# A nanobody on a TetR-type domain: reading the interface

## The target and its site

The target is an HTH tetR-type domain-containing protein from Vibrio; proteins of this family are typically DNA-binding transcriptional regulators. The binder is a nanobody. Both chains are numbered sequentially from their first residue.

Target sequence: MARITQQQKEENKANYNALIVKIFLAEGWSSVTYDRLAKETGLRKSTLQGYYPSNSDFAVALKGKIFPIIAATLDFSSKDTFIQSWERGLSQTEFSMVIRMFIANAAMKESHPQTKAGVTKLIELVAHKLPEENALQLIDSVMGTSVIKLLFAD

Starting nanobody: QVQLQESGGGLVQAGGSLRLSCAASGNTSSILLTGWYRQAPGKEREFVASIGITGLIFYADSVKGRFTISRDNAKNTVYLQMNSLKPEDTAVYYCAVKSFRLSGSISLKDYWGQGTQVTVSS

Modelled complex:
């Protein structure tokens, strides 16, 4: 492995992280695979495993990328506008992929720390922005709606 | 199941500084966010600042730039550093937490401290 500097390795990983985010937001988490990344980058899977030793390491690429999408989609003017913006967001590709990821991760025996942190941060934001509401109850409600809507969406 | 103890209040001259402490005990691992609130005589209680477990921080506009909220996890203590104090900052300052409850129905529950007096003389 001749002469990949630490700086070059960090730059490469940043580029691969951006690719992971792009694939995820467009196609969903199941499309983020070593095979897909190898195809898109022209790299061997063994080279990619040097950056991402396991599938769970792909999720680190999402750090700091998910919350801005959620915040940009939601309208915190009132309880009603929050619910309406959430439901409208479920018809938008990027927001729906984030919510699908939260639901899928919650169904796993052990949840990913990045997903847990993201949901926790959302609850904190709701608690601050809608202080007269029970933030956890509100999130429970829209997450339940999300499960039903996504199951019956064509 | 969370008990809060405020300290650090007192009398200070305008332009001075105080640091309030809110020490939490009991089920502190369930705390989602900690806030400071204040109530001046004859006025309604108002929000001052908050810090969440993920590090998300908010300030009221009236204190932004003068007050700093911080947390020492080892001591289960949240601090409010109050600089450039004005007579208008005179109030009883309350610490409050929203705590995550997972036993039984999932909920957020509020716990309040007793309050500490801050008096800013001109």

Where does the nanobody sit? Mostly on target helices, at F67 and along a stretch from A117 to S141, with N134 in a loop. The surface is mixed: greasy at F67, L125 and L136, negative at E124 and D140, positive at K121, and polar at T120, H128 and Q137. The starting nanobody is the first baseline, and a variant replaces it only when predicted to bind better. Changes in binding here, like the structures, are computed, not measured.

## CDR2 and CDR3, from E124 to L136

What happens if two loops change at once, with I to F at position 53 in CDR2 and L to R at position 108 in CDR3? This variant is predicted to bind far worse, so the baseline stays. In the baseline, the binder's I53 makes a backbone hydrogen bond to the target's E124, while L108 packs against the target's L136. With both mutations, the model finds no placement it can trust, so no new contacts can be read. Putting a charge where a greasy side chain met L136 may be part of the problem, but the two mutations are not separated.

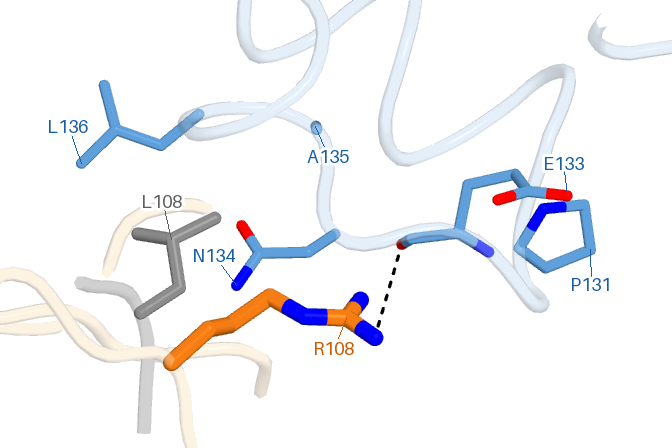
Close-up of L to R at position 108, with the old side chain in gray, the new one in orange and the target's P131, E133, N134, A135 and L136 in blue. Each close-up shows one of several predicted models, with close polar atoms joined by dashes; the text goes by what most predictions agree on, which may be fewer bonds.

Now a small change in CDR2: what does S to A at position 50 do? It is expected to help, and the variant becomes the new baseline. The binder's S50 only grazes the target's H128, and A50 has no lasting contact at all. The contacts therefore don't explain the gain. One possible reason is that alanine removes a polar hydroxyl that had no hydrogen bond to the target.

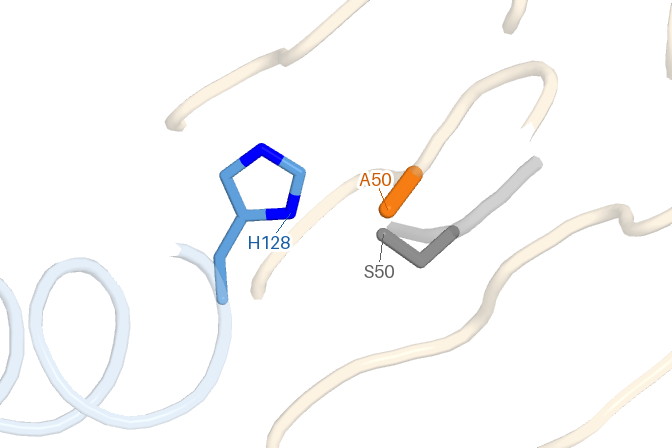
Close-up of S to A at position 50, with the target's H128.

Could a positive charge near the target's E124 pay off? Try G to K at position 52, also in CDR2. The mutation is predicted to diminish binding by a wide margin, and the baseline is unchanged. The binder's G52 has only a glancing contact with E124, and with K52 the predicted pose is no longer reliable. Opposite charges look attractive on paper, but a long side chain may simply not fit where glycine had none.

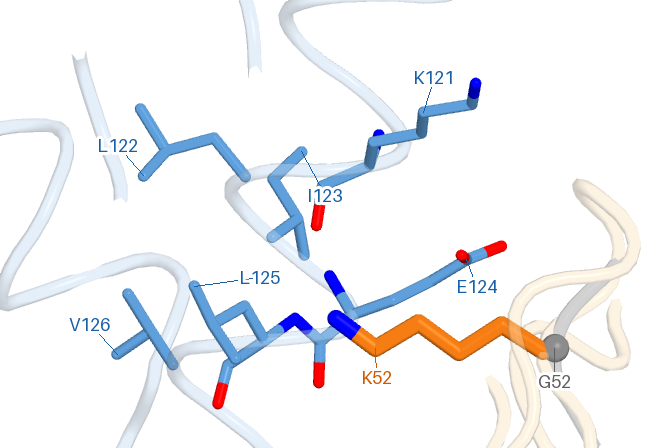
Close-up of G to K at position 52, the variant laid onto the earlier design's pose, with the target's K121, L122, I123, E124, L125 and V126.

## The CDR2 patch at F67, L125 and H128

What if two greasy CDR2 residues trade sizes, L to F at position 56 and F to V at position 58? The pair is expected to hurt badly, so the baseline holds. In it, the binder's L56 packs against the target's F67, and F58 covers L125 and H128. The variant yields no dependable pose. Valine is smaller than phenylalanine and lacks its ring, so lost cover at position 58 is a plausible cause, though either mutation could be responsible.

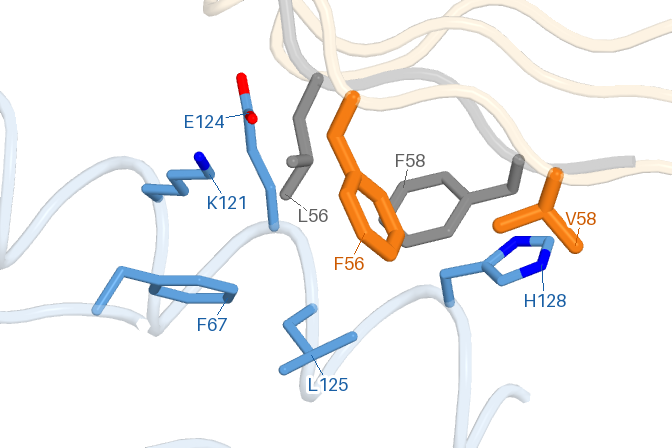
Close-up of L to F at position 56 and F to V at position 58, with the target's F67, K121, E124, L125 and H128.

Would a charged side chain do better beside H128? Take F to D at position 58 alone. This variant is predicted to bind worse, and the baseline remains. Here the pose survives: D58 hydrogen-bonds to the target's H128 and still packs on it, but F58's packing on L125 is gone. Nearby, the binder's L56 leaves F67 for E124, L125 and H128. The likely reason is that a small, charged group cannot replace a broad aromatic face, even with a new hydrogen bond.

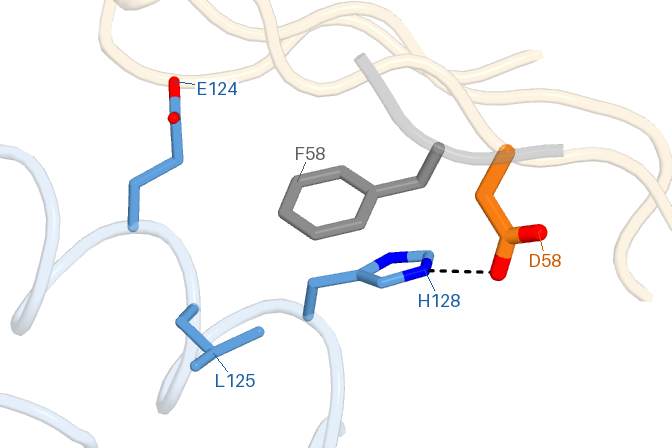
Close-up of F to D at position 58, with the target's E124, L125 and H128.

## CDR1, CDR2 and CDR3 together

What do L to M at position 33 in CDR1 and F to Y at position 100 in CDR3 achieve as a pair? They are predicted to boost binding, and the variant becomes the new baseline. The binder's residue 33 moves its packing from the target's H128 to E124. Residue 100 loosens, from packing on L136 to lightly touching T120 and L136. Elsewhere in CDR3, the backbones of I106 and L108 gain hydrogen bonds to Q137 and N134. Those new bonds may account for the gain, but nothing shows which mutation deserves credit.

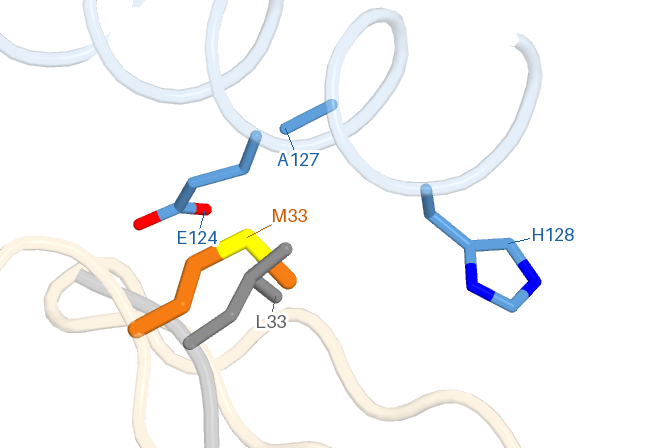
Close-up of L to M at position 33, with the target's E124, A127 and H128.

Next, T to D at position 54 in CDR2 with L to Y at position 102 in CDR3: does a negative charge suit this spot? The variant is predicted to bind far worse, and the baseline is kept. The binder's T54 packs on the target's T120, K121 and E124, and bonds to E124 through both backbone and side chain. D54 keeps the backbone bond and the packing on T120 and K121, but sets a negative charge close to E124's own. That repulsion is a reasonable suspect. Residue 102 also loses a faint touch on L136, and the backbone bonds from I106 and L108 disappear, so the blame is not settled.

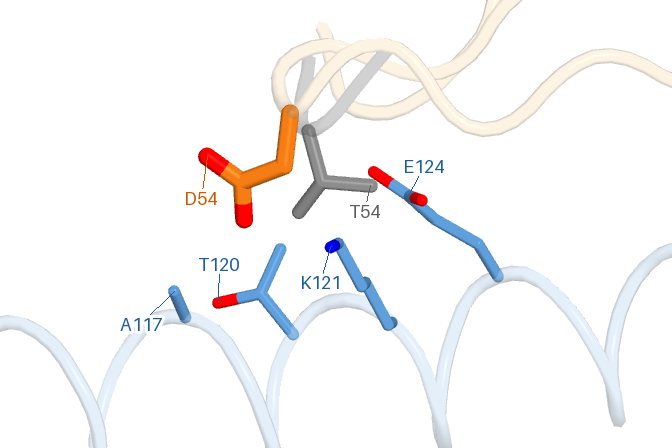
Close-up of T to D at position 54, with the target's A117, T120, K121 and E124.

Do more contacts mean a better binder? Consider L to Y at position 56 in CDR2 and S to T at position 107 in CDR3. Binding is predicted to stay about the same, so the baseline is not replaced. Y56 keeps L56's packing on the target's F67 and K121 and adds E124 and L125. T107 keeps S107's packing on Q137 and adds hydrogen bonds to N134 and Q137. The contacts suggest a gain that the prediction does not show, and they offer no explanation.

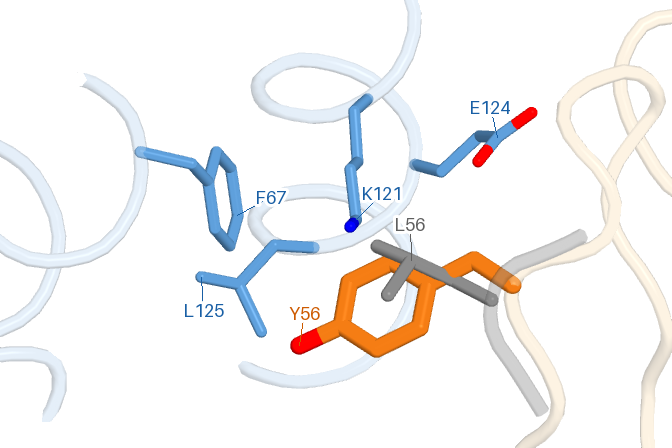
Close-up of L to Y at position 56, with the target's F67, K121, E124 and L125.

## CDR2 beside CDR1 and CDR3

How much does a subtle pair matter, I to V at position 53 and F to Y at position 58, both in CDR2? It is expected to hurt severely, and the baseline stands. The binder's I53 holds E124 through its backbone, and F58 packs on the target's L125 and H128. Neither arrangement can be confirmed in the variant, whose pose is unreliable. Tyrosine keeps the ring but adds a polar hydroxyl, which may be unwelcome beside L125. The pairing leaves that open.

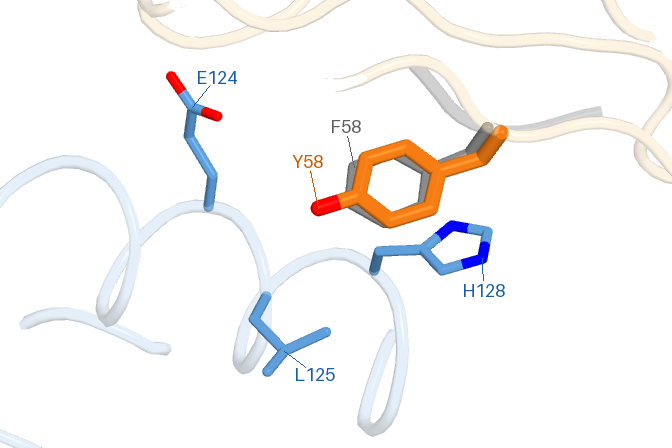
Close-up of F to Y at position 58, with the target's E124, L125 and H128.

And if the loops facing E124 turn more polar, with L to T at position 32 in CDR1 and I to S at position 53 in CDR2? This variant is predicted to bind far worse; the baseline is untouched. In that baseline, the binder's L32 packs on the target's E124, and I53 makes its backbone bond to the same residue. The variant has no pose worth reading. Threonine offers less greasy surface than leucine, a possible cause, but the effects are not isolated.

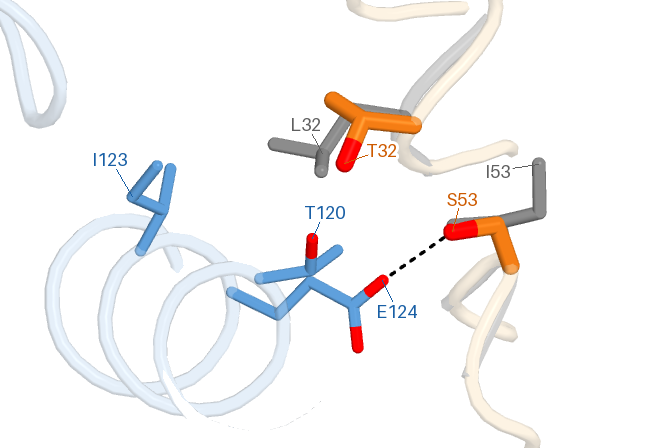
Close-up of L to T at position 32 and I to S at position 53, with the target's T120, I123 and E124.

What about F to Q at position 58 in CDR2 with L to M at position 108 in CDR3? Together they are predicted to diminish binding greatly, and the baseline stays put. The binder's F58 packs on L125 and H128; L108 packs on L136 and bonds to N134 through its backbone. The model cannot place the variant with confidence. Glutamine swaps an aromatic ring for a polar chain, which probably suits L125 poorly, although the L108 mutation may contribute.

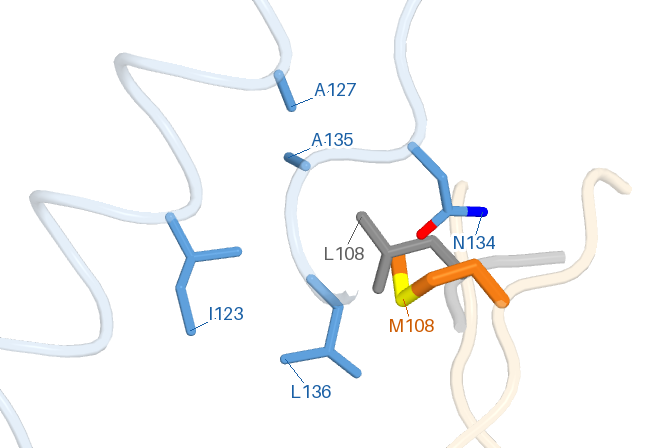
Close-up of L to M at position 108, the variant laid onto the earlier design's pose, with the target's I123, A127, N134, A135 and L136.

Can arginine work at position 52 if position 58 stays greasy? The test is G to R at position 52 with F to L at position 58, both in CDR2. The variant is predicted to bind far worse, and the baseline carries on. The binder's G52 just brushes the target's E124, while F58 packs on L125 and H128. Again no trustworthy pose emerges. Arginine's bulk in glycine's place is a likely difficulty, but leucine also removes the aromatic ring, so the cause remains shared.

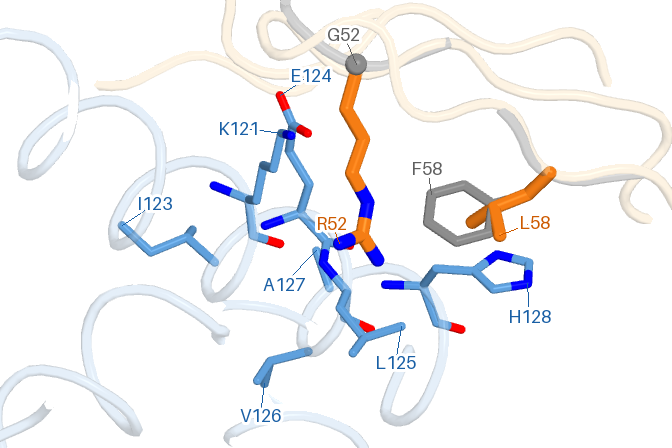
Close-up of F to L at position 58 and G to R at position 52, with the target's K121, I123, E124, L125, V126, A127 and H128.

## The CDR3 tip at Q137 and D140

What if the tip of CDR3 changes, S to R at position 105 and I to P at position 106? The pair is expected to help, and this variant becomes the new baseline. The binder's S105 had no stable contact. R105 packs on the target's Q137, hydrogen-bonds to its backbone and forms a salt bridge with D140. P106 gives up I106's packing on L136 and its backbone bond to Q137, keeping only light touches on L136, Q137 and D140. Opposite charges meeting at D140 probably outweigh that loss, though the mutations were not tried apart.

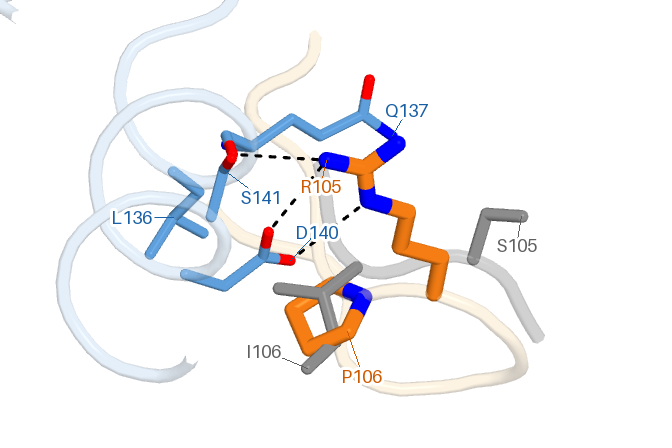
Close-up of I to P at position 106 and S to R at position 105, with the target's L136, Q137, D140 and S141.

Does I to S at position 53 in CDR2 fare differently when paired with L to F at position 102 in CDR3? Predicted binding is essentially level, so the baseline remains. S53 keeps the backbone bond to the target's E124 and adds one from its side chain. Residue 102 has no steady contact before or after. Elsewhere, the binder's Y100 now packs on L136 and L108 on A135. Why these additions bring no predicted gain is not clear from the contacts.

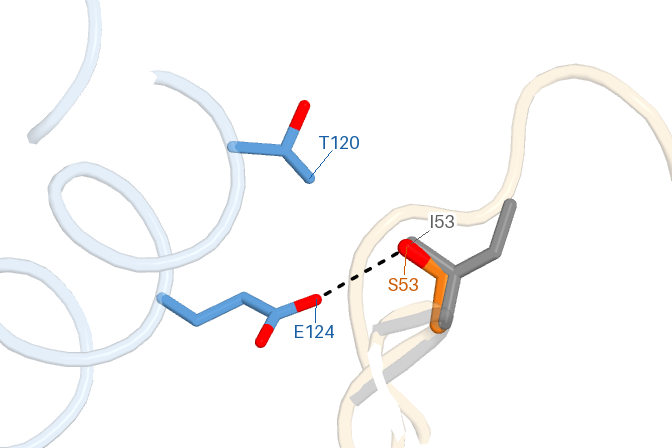
Close-up of I to S at position 53, with the target's T120 and E124.

Finally, how much rests on one lysine? Change K to N at position 98 in CDR3, alone. It is predicted to diminish binding drastically, and the baseline keeps its place. The binder's K98 packs on the target's A127, while N98 has no stable contact; L56 gains packing on E124. Asparagine is shorter, so it may not reach A127, yet losing that one contact hardly explains so large a drop.

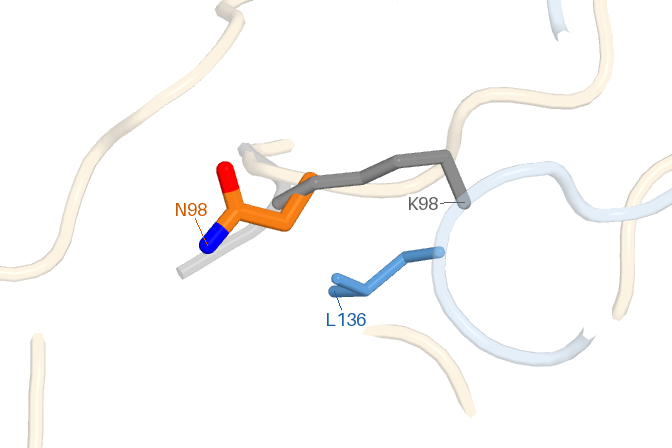
Close-up of K to N at position 98, the old binder laid onto the new pose, with the target's L136.

## The whole interface

Which design comes out ahead? It is the variant with R105 and P106, which also carries A50, M33 and Y100. It is predicted to bind far better than the starting nanobody, with a confident modelled interface.

Final nanobody: QVQLQESGGGLVQAGGSLRLSCAASGNTSSILMTGWYRQAPGKEREFVAAIGITGLIFYADSVKGRFTISRDNAKNTVYLQMNSLKPEDTAVYYCAVKSYRLSGRPSLKDYWGQGTQVTVSS

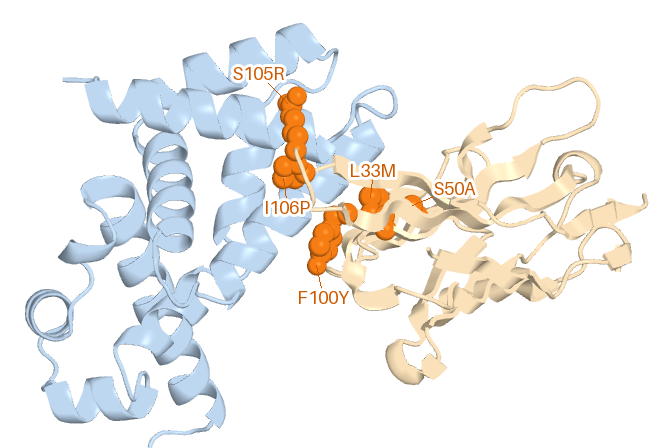
The whole final complex, with the target in pale blue, the binder in pale orange and the side chains that differ from the start as orange spheres.

## What this target wants from a binder

So what do the predictions favor? In CDR2, keep F58 against the target's L125 and H128. Aspartate alone is predicted to hurt there, and V, Y, Q and L all appear in variants that fare far worse, though always with a second mutation. Keep T54, which bonds to E124 through backbone and side chain; a negative charge there is suspect. Leave G52 small: lysine alone is expected to hurt badly, and arginine fails to help in a pair. Position 50 favors alanine over serine.

Other positions give more room. Position 56 seems to accept leucine or tyrosine over F67 and K121. Position 53 matters mainly for its backbone bond to E124, and serine is tolerated in one pair but not in another.

In CDR3, keep K98 near A127 and a greasy L108 against L136. At the tip, a positive side chain at position 105 suits Q137 and D140, although its benefit was seen only together with P106. In CDR1, L32 is best left greasy against E124, and M33 is favored alongside Y100.

What should a designer avoid? Bulk at position 52, loss of the aromatic ring at position 58, and negative charge facing E124. And don't simply count contacts: some variants gain them with no predicted benefit.